Nanobody Replacements on a PIN Domain Protein: Worked Problems

Target, a PIN domain-containing protein from Gammaproteobacteria: MNNRVLCDTCILIDFANGRSRQLADLHSQNIQLFINPVIELELLQGARNKTEMQKLEKILSMFHHLEMPSEVFSVARQLIKQYSLSHGLRLADALIAATALVYGLELLTVNKKDFRFVPKLVLYTK
Binder, the starting nanobody (VHH): EVKLVESGGGLVQPGGSLRLSCAASGSTSRIQIMGWYRQTPGKQRDLVADITKGGNTNYGDSVKGRFTISRDNTKNTVYLQMNSLKPEDTAVYYCYGFGLYRADYWGQGTQVTVSS

Predicted starting complex, target first:
Amino acid sequence: MNNRVLCDTCILIDFANGRSRQLADLHSQNIQLFINPVIELELLQGARNKTEMQKLEKILSMFHHLEMPSEVFSVARQLIKQYSLSHGLRLADALIAATALVYGLELLTVNKKDFRFVPKLVLYTK
Amino acid sequence: EVKLVESGGGLVQPGGSLRLSCAASGSTSRIQIMGWYRQTPGKQRDLVADITKGGNTNYGDSVKGRFTISRDNTKNTVYLQMNSLKPEDTAVYYCYGFGLYRADYWGQGTQVTVSS
């Protein structure tokens, strides 16, 4: 049951563009792949045409879609108050980190520098 | 403490249907996802289906189109409608709950047997 990973937007983008097989490999290992609404919307917003939108929707169907209850927003608020000025923590990254913290998930990202300063957040390193 | 109680398992012919229920009781406020895994002897538990409080569903590849998961949040109960059952669906079906702060709970399991 330690087989749960929250996947940052960059991971989905790399998979969608054929730059990485990492998501396919994790799926074949029975690792449960999670996203939240921020990750979903960031991915879809990047579509440049209808064909890309349809492709991205199919990719999103591979994932468990988490909801963000009020606890996530409370934690994100604290992260922004603590790290926006010191580390440039942005809204999307705060909500993604808060989701991982509140659910107790490891975060898979290629942008480790954007998250490693967040206390108690565990980055997926396999 | 949280308790998950499954019901509705049994013996059914190939092509038949069954409906499983799982009721959660106790301190259930942290549970966000409920659903089922299944296990055959000597194998790992496989995801069958799960559903969030908001109704987002996820299905294992082998059951898509045949099984439907639903949830009654007022009763803290999830239902699995299993149609077009195959001998390969024979397994112990475990209710599970996952949620905030690593809330992770399992039921005792109910046997489903698909055999002529």

Residues are numbered sequentially along each chain. Everything here, structures and outcomes alike, is computed rather than measured: a prediction model's view of the interface, not a laboratory test, settles each verdict.

The target site joins strand residues Arg4, Gln32 and Phe34, the loop residues His64, Glu67 and Pro69, and a helix end at Val102 and Tyr103 running into Gly104. In the starting model, the binder's CDR3 covers much of this surface: Phe98 and Leu100 supply nonpolar contact, Tyr101 pairs backbone to backbone with target Val102, and Asp104 forms a salt bridge with target Arg4. CDR2 faces the loop around Glu67. Each problem compares a variant with the parent, meaning the best design so far.

1. Q: Thr52 in the binder's CDR2 hydrogen-bonds to target Glu67. What does T52H do?
A: The replacement is computed to be unfavorable, so the parent stays. His52 touches target Leu66 and Glu67 and hydrogen-bonds to the backbone of Glu67, while binder Gln44 and Tyr96 gain hydrogen bonds to target Asn30 and Arg4. These added contacts do not explain the loss; the larger ring may simply suit this spot less well.

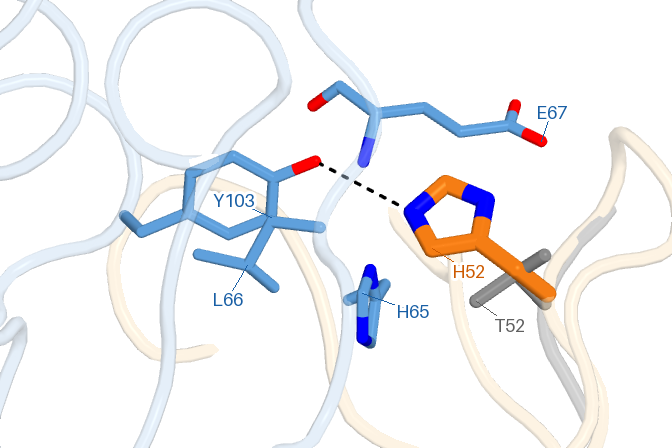
Close-up of T52H, with the old side chain gray, the new one orange, and target residues His65, Leu66, Glu67 and Tyr103 blue. Each close-up shows one of several predicted models, with close polar atoms joined by dashes; the text goes by what most predictions agree on, which may be fewer bonds.

2. Q: Gly99 in CDR3 makes only slight contact with target Tyr103. Can it take a nonpolar side chain, as in G99L?
A: This variant is computed to be highly unfavorable, and the parent is kept. The model gives no reliable placement for Leu99, so its contacts cannot be read. Perhaps a side chain of this size has no room here.

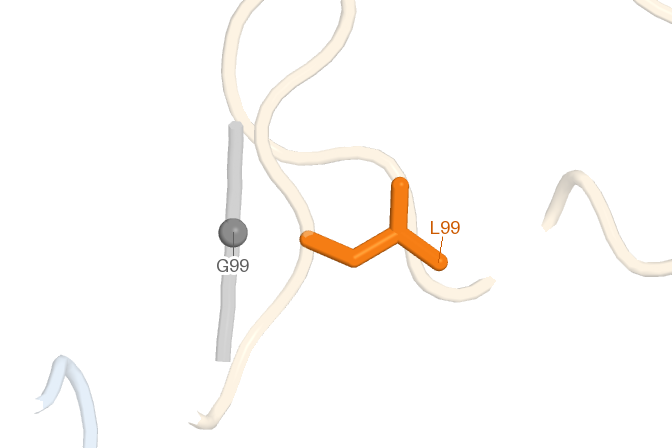
Close-up of G99L, with no target residue close enough to be drawn.

3. Q: Two CDR3 residues change together, F98A and Y101H. Phe98 lies against target Arg4, Phe34, Tyr103 and Leu105; Tyr101 shares a backbone-to-backbone hydrogen bond with target Val102. How does the pair fare?
A: Highly unfavorable, the computation says, and the parent remains. Neither new residue is placed with confidence. Alanine removes a large aromatic surface, a likely source of harm, but the pair cannot show how much each replacement contributes.

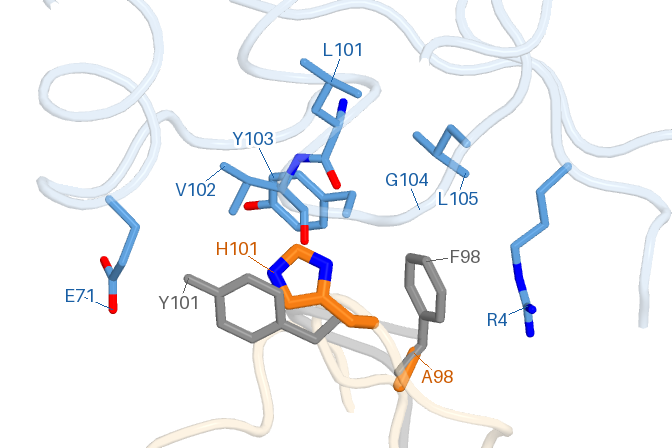
Close-up of F98A and Y101H, laid onto the earlier design's pose, with target residues Arg4, Glu71, Leu101, Val102, Tyr103, Gly104 and Leu105.

4. Q: Now T52Y in CDR2 is combined with F98Y in CDR3. In the parent, Thr52 hydrogen-bonds to target Glu67, and Phe98 touches Arg4, Phe34, Tyr103 and Leu105. Does a tyrosine at both positions work?
A: The double variant is computed to be highly unfavorable and is not carried forward. Both tyrosines lack a dependable position in the model. Tyrosine adds bulk at 52 and a polar hydroxyl at 98; either might hurt, and this test cannot separate them.

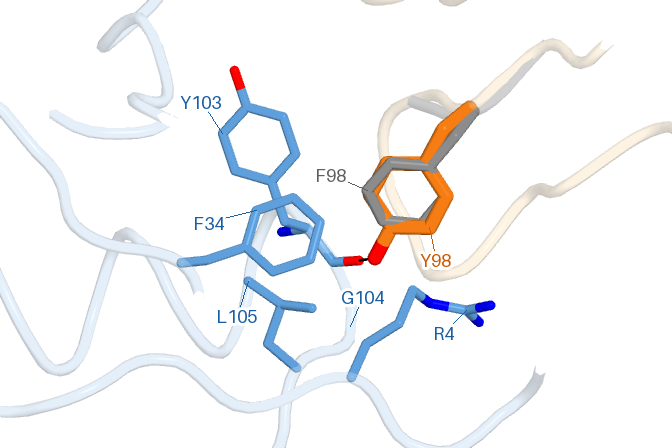
Close-up of F98Y, with target residues Arg4, Phe34, Tyr103, Gly104 and Leu105.

5. Q: Tyr101 in CDR3 bonds to target Val102 through its backbone. If the backbone does the bonding, is the side chain free to change, as in Y101K?
A: Not freely: Y101K is computed to be unfavorable, and the parent stands. The backbone pairing survives, but the whole pose shifts. Binder Asn58 loses its contacts with target His64, Leu100 loses Pro69, and Tyr37 picks up His64 instead. Losing the aromatic ring is a plausible cause.

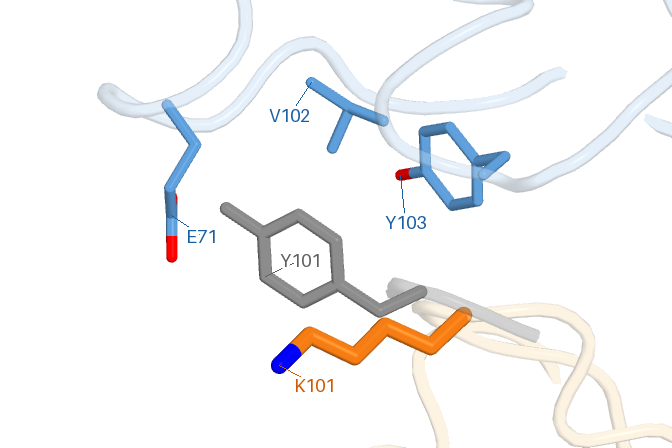
Close-up of Y101K, with target residues Glu71, Val102 and Tyr103.

6. Q: Gly54 in CDR2 uses its own backbone to hydrogen-bond to target Glu67. What follows from G54Y?
A: A highly unfavorable result is computed, leaving the parent unchanged. Tyr54 has no trustworthy placement. The likely problem is size, since glycine has no side chain and tyrosine has a large one.

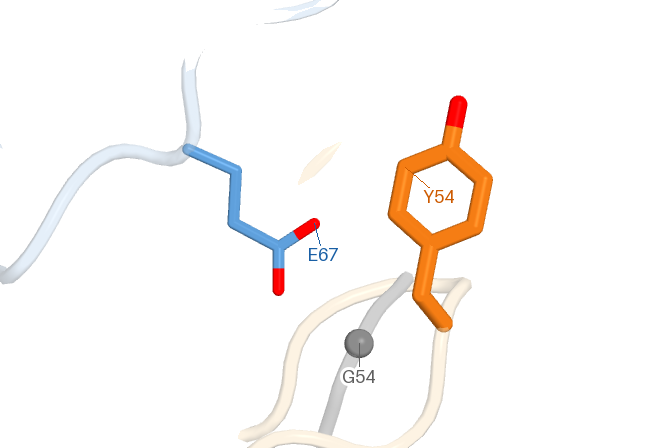
Close-up of G54Y, with target residue Glu67.

7. Q: N56R in CDR2 and D104E in CDR3 arrive together. Asn56 has only faint contact with target His65 and Glu67, whereas Asp104 holds a salt bridge with target Arg4. What does the pair do?
A: Together they are computed to be favorable, and this variant becomes the parent. Arg56 forms a salt bridge with target Glu40 and both touches and hydrogen-bonds to His65. Glu104 keeps the salt bridge with Arg4 and adds contact along it. Arginine's positive charge suits Glu40, but the gain belongs to the pair until a variant separates them.

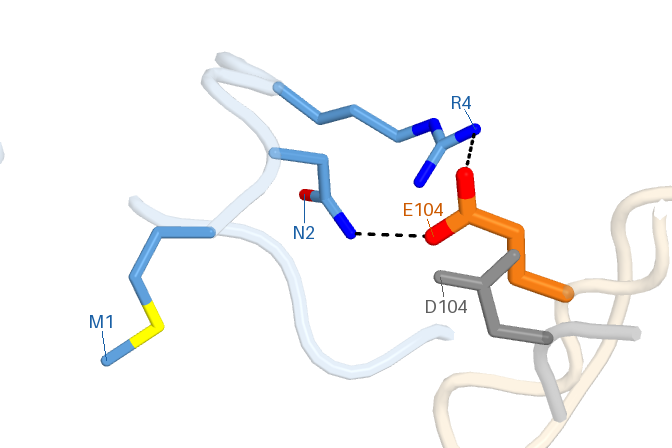
Close-up of D104E, with target residues Met1, Asn2 and Arg4.

8. Q: In the new parent, Gly99 still only grazes target Tyr103. Could an aromatic side chain, G99F, make more of that neighbor?
A: The computed answer is highly unfavorable, so the parent holds. Phe99 cannot be placed reliably. As with leucine, lack of space is a reasonable inference.

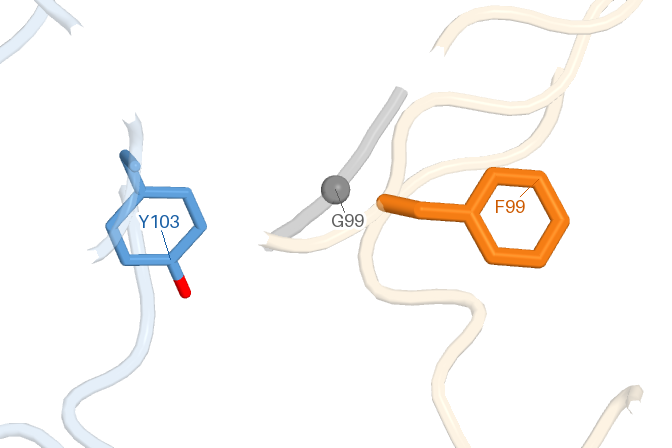
Close-up of G99F, with target residue Tyr103.

9. Q: F98S changes Phe98 alone. In the parent, this CDR3 residue lies against target Arg4, Phe34 and Tyr103. How much rests on it?
A: A great deal, by prediction: the replacement is computed to be highly unfavorable and is dropped. Ser98 has no confident position. Serine is small and polar, so it probably cannot replace the nonpolar aromatic surface.

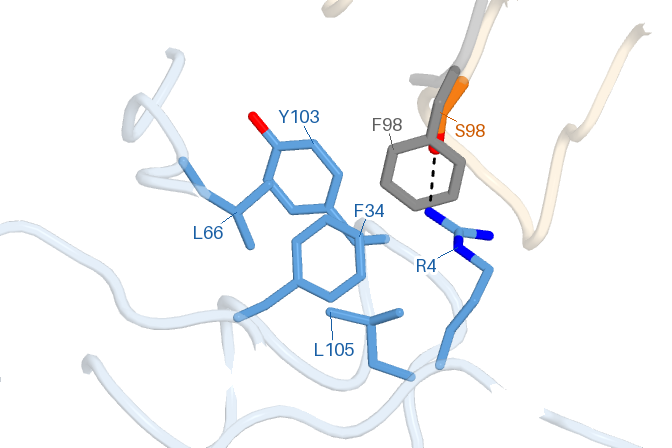
Close-up of F98S, with target residues Arg4, Phe34, Leu66, Tyr103 and Leu105.

10. Q: Gly54 bonds through its backbone to target Glu67. What happens when G54E puts an acid there?
A: G54E is computed to be unfavorable, and the parent is retained. Glu54 sits against Glu67, placing two negative charges close together, which probably repel. Elsewhere, binder Glu104 loses some of its contact with target Arg4.

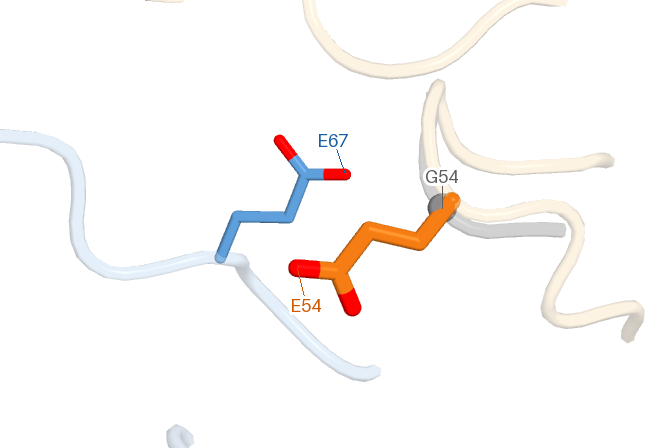
Close-up of G54E, with target residue Glu67.

11. Q: Gly99, with its slight contact to target Tyr103, is now replaced by a compact, rigid residue: G99P. Does that fit?
A: The variant is computed to be highly unfavorable and goes no further. Pro99 has no dependable placement. Even this modest side chain may be too much where glycine has none.

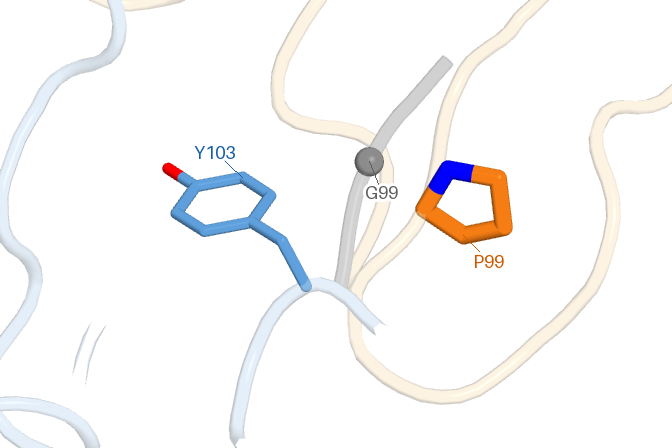
Close-up of G99P, with target residue Tyr103.

12. Q: Asn58 in CDR2 hydrogen-bonds to target His64. What does the longer, charged side chain of N58K do?
A: This replacement is computed to be favorable, and the variant becomes the parent. Lys58 hydrogen-bonds to the backbone of target Ser61 and lies along Phe63 and His64. Its greater length likely lets it reach more of this loop.

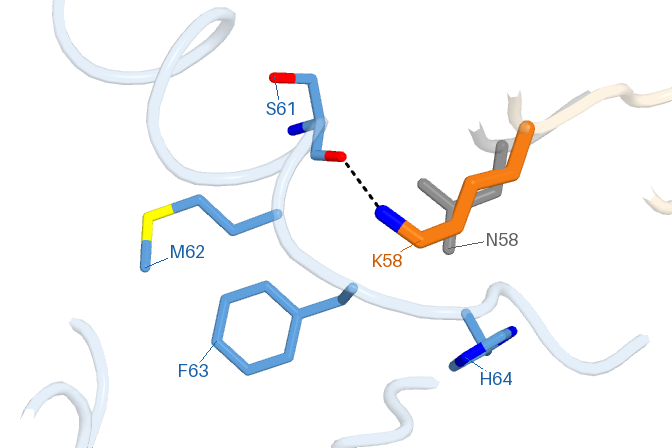
Close-up of N58K, with target residues Ser61, Met62, Phe63 and His64.

13. Q: Tyr101 pairs with target Val102 through its backbone and also rests its side chain there. Can a smaller residue serve, as in Y101T?
A: It is computed to be unfavorable, and the parent is unchanged. Thr101 keeps the backbone pairing but loses the side-chain contact with Val102. Threonine has no aromatic ring to cover that surface, a likely reason for the loss.

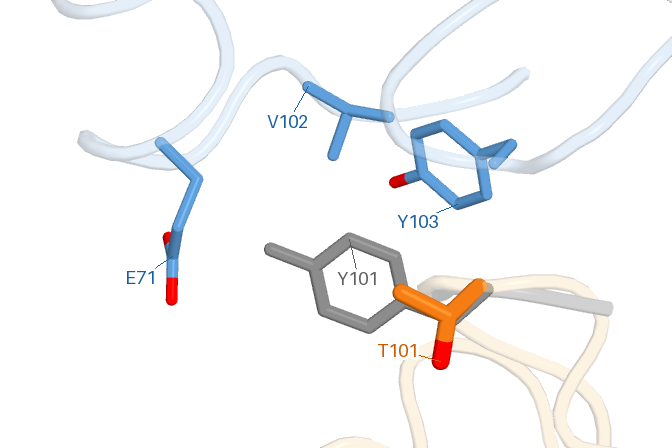
Close-up of Y101T, with target residues Glu71, Val102 and Tyr103.

14. Q: Arg56 holds a salt bridge with target Glu40 and contacts His65. What does R56S, a change at this position alone, reveal?
A: The replacement is computed to be unfavorable, so Arg56 stays. Ser56 keeps no steady contact with the target; being short and uncharged, it cannot pair with Glu40. This supports arginine over serine here, though it does not compare arginine with the original asparagine.

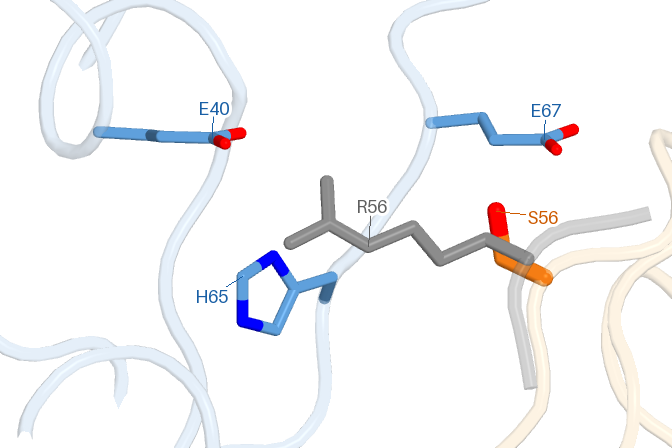
Close-up of R56S, with target residues Glu40, His65 and Glu67.

15. Q: Thr52 hydrogen-bonds to target Glu67 and rests against it. What does another small polar residue do, in T52N?
A: T52N is computed to be favorable and is carried forward. Asn52 hydrogen-bonds to the backbone of target His65 while still touching Glu67. Lys58 gains contact with Met62 and Tyr96 a hydrogen bond to Arg4, though Arg56 gives up its hydrogen bond to His65. Asparagine's compact polar amide seems to suit this loop.

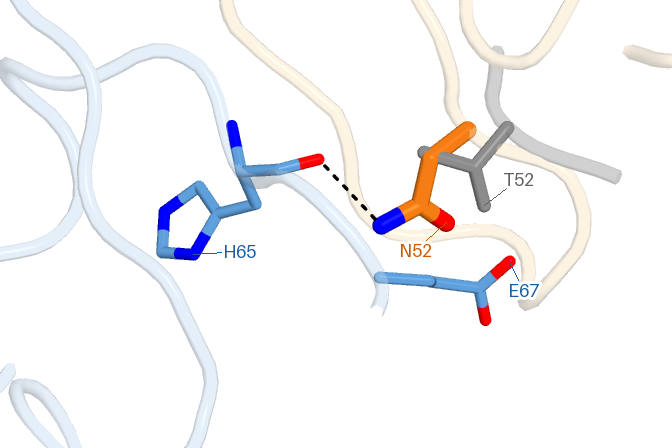
Close-up of T52N, with target residues His65 and Glu67.

The overall best is this last variant, carrying T52N, N56R, N58K and D104E, and it is computed to be far more favorable than the start.
Final binder: EVKLVESGGGLVQPGGSLRLSCAASGSTSRIQIMGWYRQTPGKQRDLVADINKGGRTKYGDSVKGRFTISRDNTKNTVYLQMNSLKPEDTAVYYCYGFGLYRAEYWGQGTQVTVSS

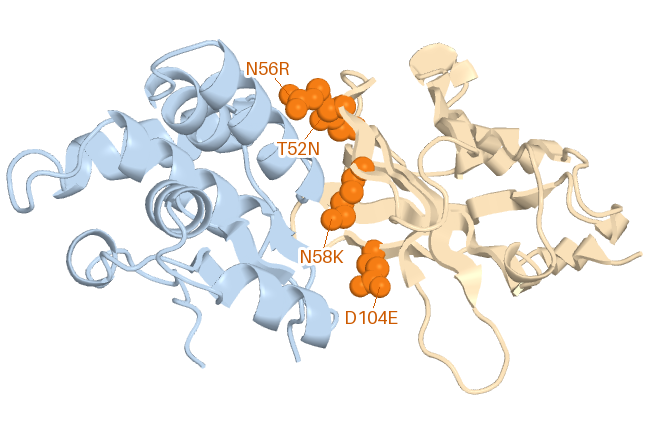
The whole final complex, target pale blue and binder pale orange, with the side chains that differ from the start as orange spheres.

What does this target want from a binder? The predictions favor an aromatic, nonpolar residue at 98, set against target Arg4, Phe34 and Tyr103; phenylalanine is the only residue there that holds up, although alanine and tyrosine were tried only alongside other changes. At 101 they favor tyrosine, since lysine and threonine both keep the backbone bond to Val102 and still do worse. Leu100, never varied, covers Pro69, Glu71, Val102 and Tyr103.

In CDR2, a small polar residue is favored at 52, with asparagine ahead of threonine and histidine behind it. Arginine at 56 can answer the negative charge of Glu40, and a long lysine at 58 can follow the loop from Met62 to His64. An acid at 104 matches Arg4, but whether glutamate improves on aspartate remains open, because that change was never tested alone.

The predictions advise against any side chain tried at Gly99, and against bulk or negative charge at Gly54 beside Glu67. They also show that a preserved hydrogen bond, or even extra contacts, does not guarantee a better design.